# Reading a nanobody interface on a YafQ toxin

The target was a YafQ family toxin from a type II toxin-antitoxin system of Campylobacter, and the binder was a 121-residue nanobody. All structures and binding outcomes here were predicted from models, not measured.

Target sequence: MSREILFTKSYKKDIKKYKNKPEILKEINEVINKLARDEVLEPRFFDHQLKGNESEFRECHIKPDLLLKYKKNDVLFILIAVRLGLHSQIF

Starting nanobody: QVQLVESGGGLVQAGGSLRLSCAASGFTISNTFMYWYRQAPGKEREWVAAINTLSGDTRYADSVKGRFTISRDNAKNTVYLQMNSLKPEDTAVYYCNVDKSGGDRPSQHYWGQGTQVTVSA

The target's site included helical residues (E23, E27, P43, R44), a strand (H61 to K63) and loop residues (K21, F46, D47, P64, D65). All three of the nanobody's binding loops, CDR1 to CDR3, reached it. Numbering runs sequentially along each chain, not by an antibody scheme, and every replacement was in the binder.

## L54M

L54 in CDR2 rested against the target's P64 and D65. Compared with the starting design, L54M was predicted to bind worse. Methionine touched the same residues, so the contacts did not explain the drop, though its greater flexibility may have been a cost.

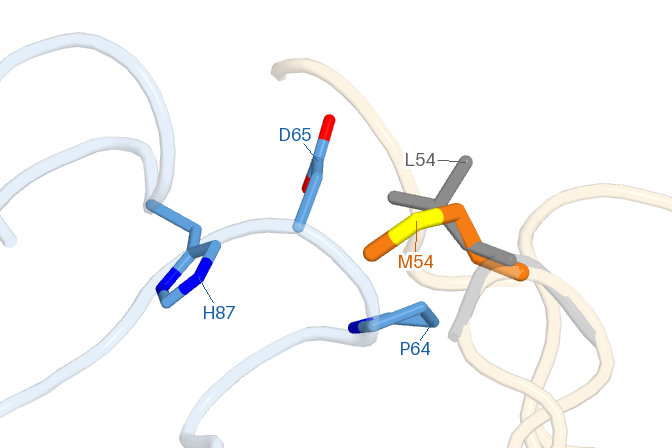
L54M near the target's P64, D65 and H87, with the old side chain gray, the new one orange and target residues blue. Only one of the repeated predictions is pictured each time, with dashes for its possible hydrogen bonds; the text counts only contacts that most of the models share.

## R59Y

R59 in CDR2 lay against the target's P43 and F46 and hydrogen-bonded to the backbone of F46 and D47. When R59Y was introduced, predicted binding was greatly weakened, and the nanobody could not be placed reliably. A rigid tyrosine probably could not reproduce arginine's reach to backbone oxygens.

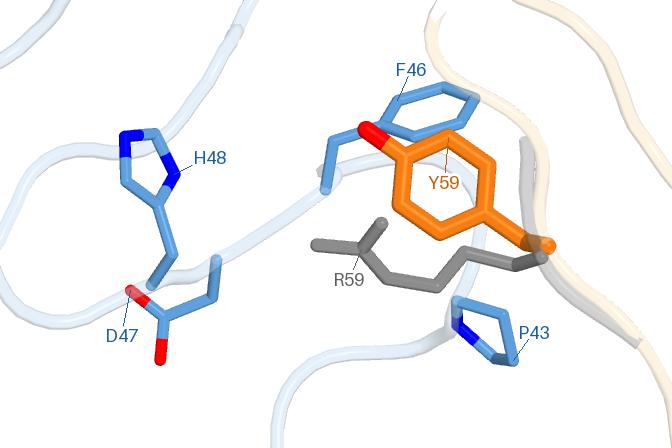
R59Y laid onto the earlier design's pose, with the target's P43, F46, D47 and H48.

## L54N and G102T

This design replaced L54, beside the target's P64 and D65, and G102 in CDR3, which grazed the same residues. Judged against the starting design, the pair gave sharply diminished predicted binding, with no dependable binding position. Lost nonpolar contact or a branched residue in the loop could have been responsible.

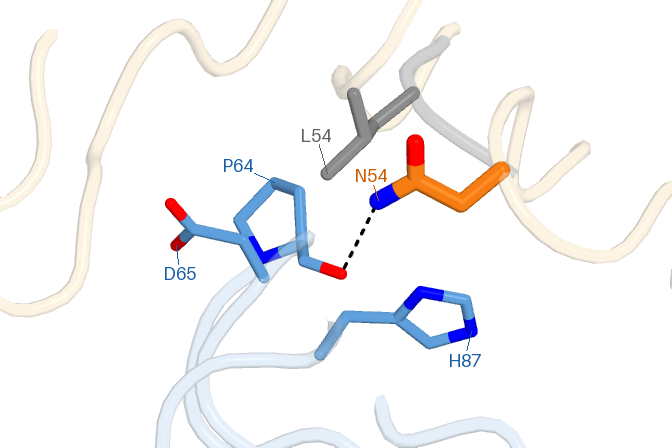
L54N beside the target's P64, D65 and H87.

## T32V

T32 in CDR1 only brushed the target's P64. For T32V, predicted binding stayed about the same, and the starting design was retained. The similarly shaped valine touched P64 just as lightly, suggesting that the hydroxyl contributed little.

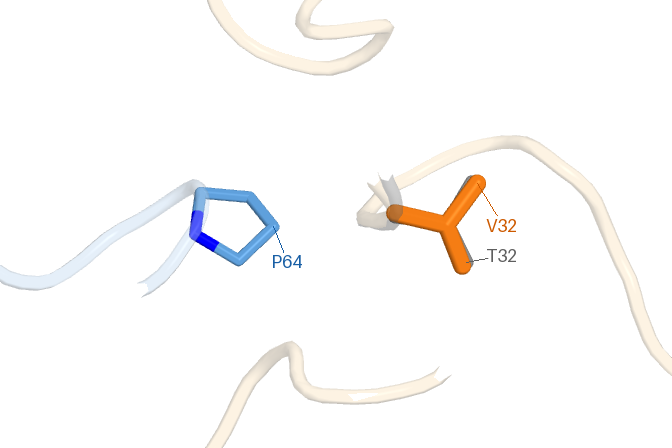
T32V beside the target's P64.

## G103A

G103 in CDR3 hydrogen-bonded through its backbone to the target's D65. The model indicated improved binding for G103A, which became the best design so far.

Alanine kept that bond, added a backbone bond to the target's Y18 and touched L66. Nearby, the binder's P106 gained contact with the target's I24, and S101 bonded to K63 through its side chain instead of its backbone. The methyl group may have steadied the loop while fitting a small space.

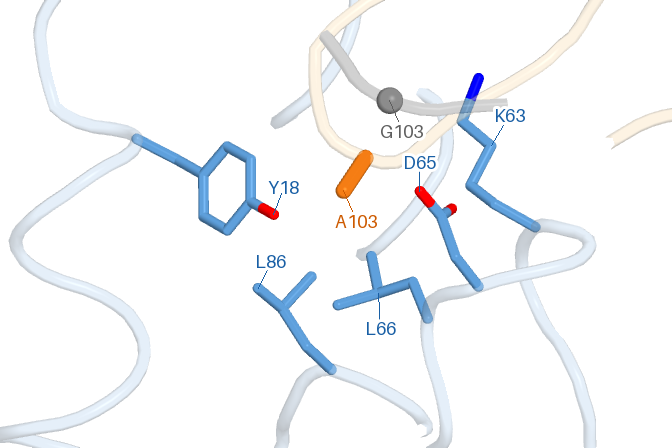
G103A among the target's Y18, K63, D65, L66 and L86.

## S107L

S107 in CDR3 made a backbone hydrogen bond to the target's E27. Against the best design so far, S107L was predicted to bind far worse, and its placement was uncertain. Leucine has the same backbone, so its bulk was a plausible cause.

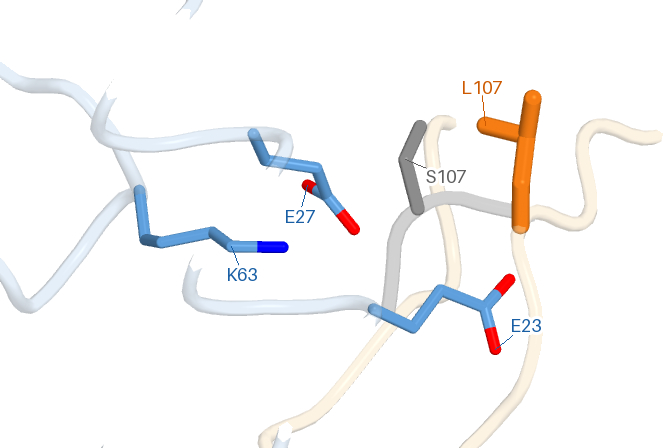
S107L laid onto the earlier design's pose, with the target's E23, E27 and K63.

## D99T and D104L

In CDR3, D99 formed a salt bridge with the target's R44, and D104 formed one with K21. With both replacements, predicted binding was severely weakened and no reliable complex emerged. Removing negative charges opposite basic residues was the likely cause, though neither replacement was tested alone.

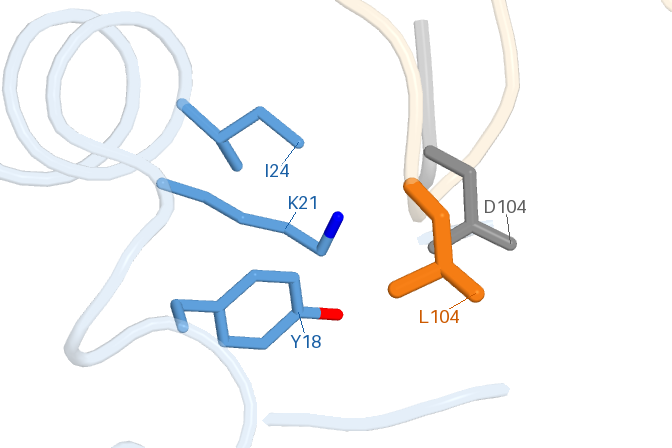
D104L near the target's Y18, K21 and I24.

## N31T and S101G

N31 in CDR1 touched and hydrogen-bonded to the target's D65, while S101 in CDR3 bonded to K63. Judged against the best design so far, N31T with S101G improved predicted binding, and both were carried forward.

T31 still touched D65, G101 merely skimmed K63 and P64, and both hydrogen bonds disappeared. The binder's A50 gained contact with the target's F46, while A103 lost L66. These shifts did not clearly explain the gain, and neither replacement could be credited individually.

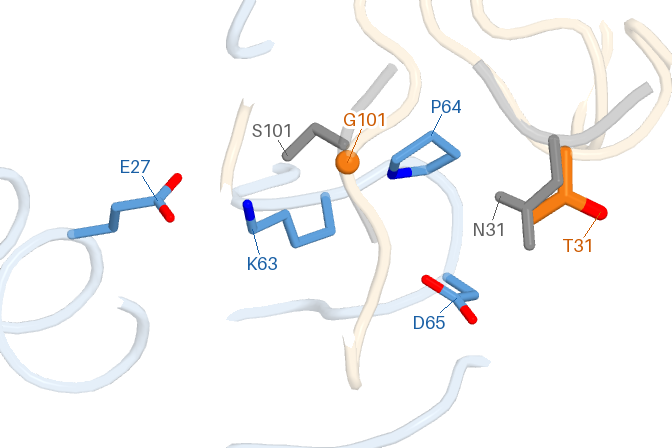
N31T and S101G with the target's E27, K63, P64 and D65.

## A103L

A103 held backbone hydrogen bonds to the target's Y18 and D65. For A103L, predicted binding deteriorated steeply, leaving no trustworthy pose. Together with G103A, this suggested room for a methyl group but not for leucine.

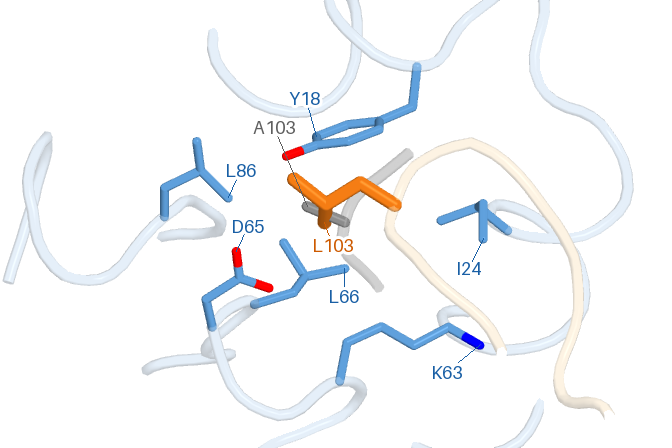
A103L among the target's Y18, I24, K63, D65, L66 and L86.

## N52Y

N52 in CDR2 sat against the target's F46 and P64 and hydrogen-bonded to H61 and the P64 backbone. The model indicated badly impaired binding for N52Y and could not settle on a placement. Tyrosine was probably too large for a space suited to a compact amide.

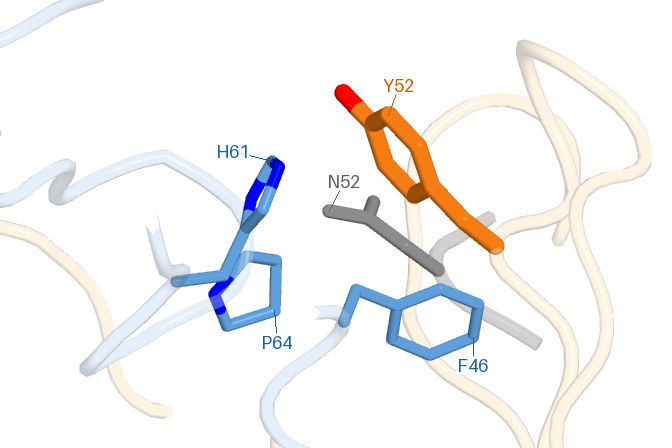
N52Y with the target's F46, H61 and P64.

## A50L and L54G

In CDR2, A50 touched the target's F46 and L54 touched D65. Compared with the best design so far, A50L with L54G was predicted to bind worse.

L50 reached P43 and R44 as well as F46, but G54 made no lasting contact. The binder's R59 also lost its bond to the F46 backbone, and F33 lost contact with the target's I62. Either crowding at 50 or the missing side chain at 54 could have contributed.

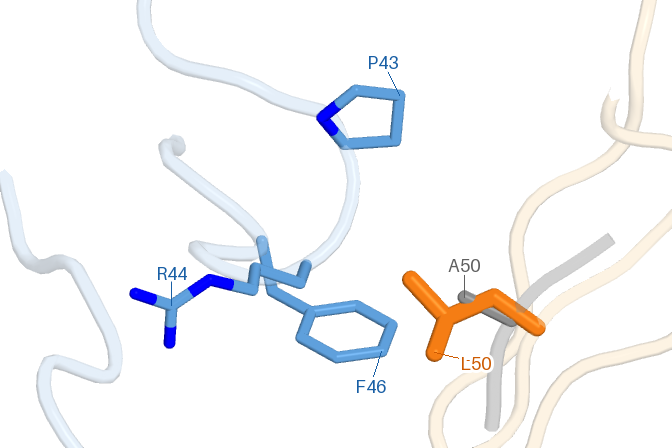
A50L against the target's P43, R44 and F46.

## L54Y

L54, next to the target's D65, was this time replaced alone. When L54Y was introduced into the best design so far, predicted binding was greatly weakened. Tyrosine touched both P64 and D65, but the binder's A50 lost F46. The ring may have shifted CDR2, although the contacts hardly explained so large a drop.

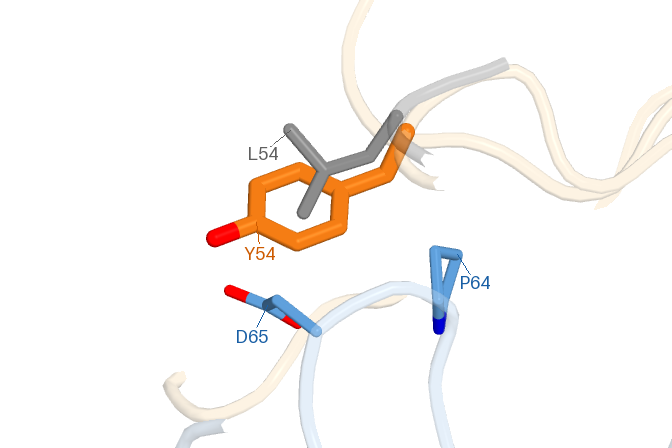
L54Y beside the target's P64 and D65.

## N52H and S107K

N52 linked the target's F46, H61 and P64, while the S107 backbone bonded to E27. Judged against the best design so far, N52H with S107K gave much poorer predicted binding.

K107 kept its backbone bond and lay against E27. H52 retained F46 and P64 but lost the bond to H61, and the binder's T31 and L54 both lost D65. Added bulk at either position may have disturbed the fit.

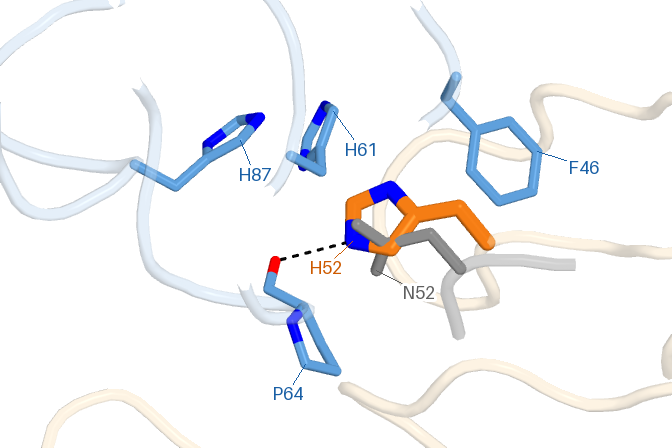
N52H with the target's F46, H61, P64 and H87.

## F33P and Y35W

In CDR1, F33 covered the target's F46 and the stretch from H61 to P64, and Y35 leaned on R44. For F33P with Y35W, predicted binding deteriorated sharply, with no credible docking position. Proline removed a central aromatic ring and tryptophan added bulk, so either could have been disruptive.

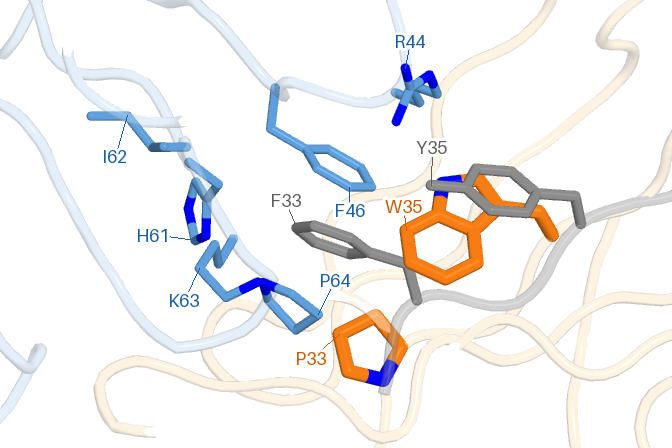
F33P and Y35W with the target's R44, F46 and H61 to P64.

## A50Y

A50 rested on the target's F46. The model indicated impaired binding for A50Y. Tyrosine touched P43 and R44 and bonded to the R44 backbone, but no longer touched F46. The binder's F33 and N52 also lost F46, and R59 lost its bond to that residue's backbone. The large ring apparently gained contacts at its neighbors' expense.

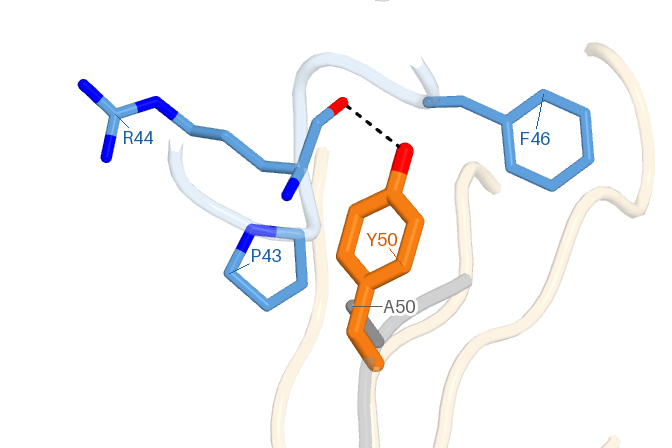
A50Y near the target's P43, R44 and F46.

## G102N

G102 in CDR3 lightly touched the target's K63, P64 and D65. Compared with the best design so far, G102N was predicted to bind better and was kept. Asparagine only grazed those residues and I24, so direct contacts did not explain the gain. It tolerates glycine-like backbone angles better than the threonine tried earlier and may have supported the loop's shape.

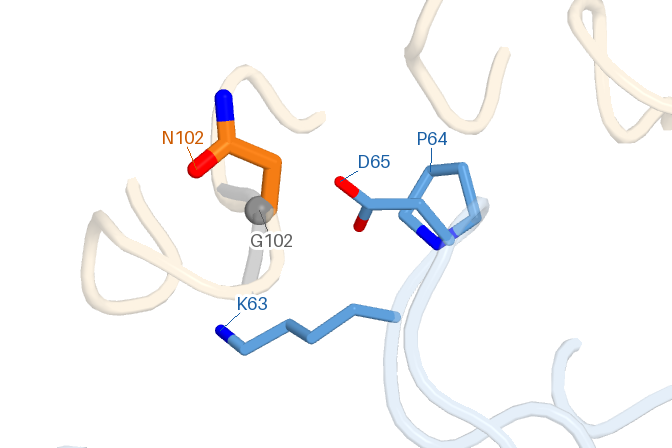
G102N near the target's K63, P64 and D65.

## The final design

The best design overall carried N31T, S101G, G102N and G103A. It was predicted to bind far better than the starting nanobody, with a confidently modelled interface.

Final nanobody: QVQLVESGGGLVQAGGSLRLSCAASGFTISTTFMYWYRQAPGKEREWVAAINTLSGDTRYADSVKGRFTISRDNAKNTVYLQMNSLKPEDTAVYYCNVDKGNADRPSQHYWGQGTQVTVSA

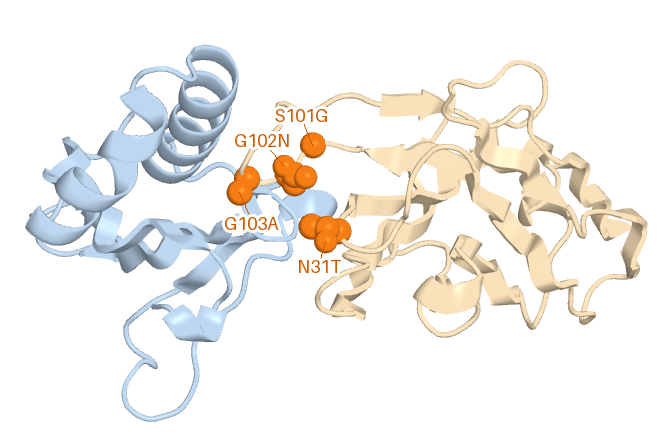
The final complex, with the target pale blue, the binder pale orange and side chains that differ from the start as orange spheres.

## What this target wants from a binder

The predictions favored preserving the grip on the target's F46 and H61 to P64. That meant an aromatic ring at binder position 33, a compact amide at 52 and an arginine at 59 reaching the target's backbone. The binder's Y35 and W47 covered the neighboring R44 and P43, and no design that replaced L54 matched its parent.

CDR3 worked largely through its backbone, bonding to the target's Y18, E27, K63 and D65. The predictions favored alanine at 103, asparagine at 102 and a small residue at 107, with G101 supported only alongside T31. They also favored keeping the acidic pair D99 and D104, the latter facing the target's K21.

The main thing to avoid was added bulk at binder positions 50, 52, 54, 103 and 107. Even where larger side chains made new contacts, predicted binding fell, probably because they unsettled the fit around them.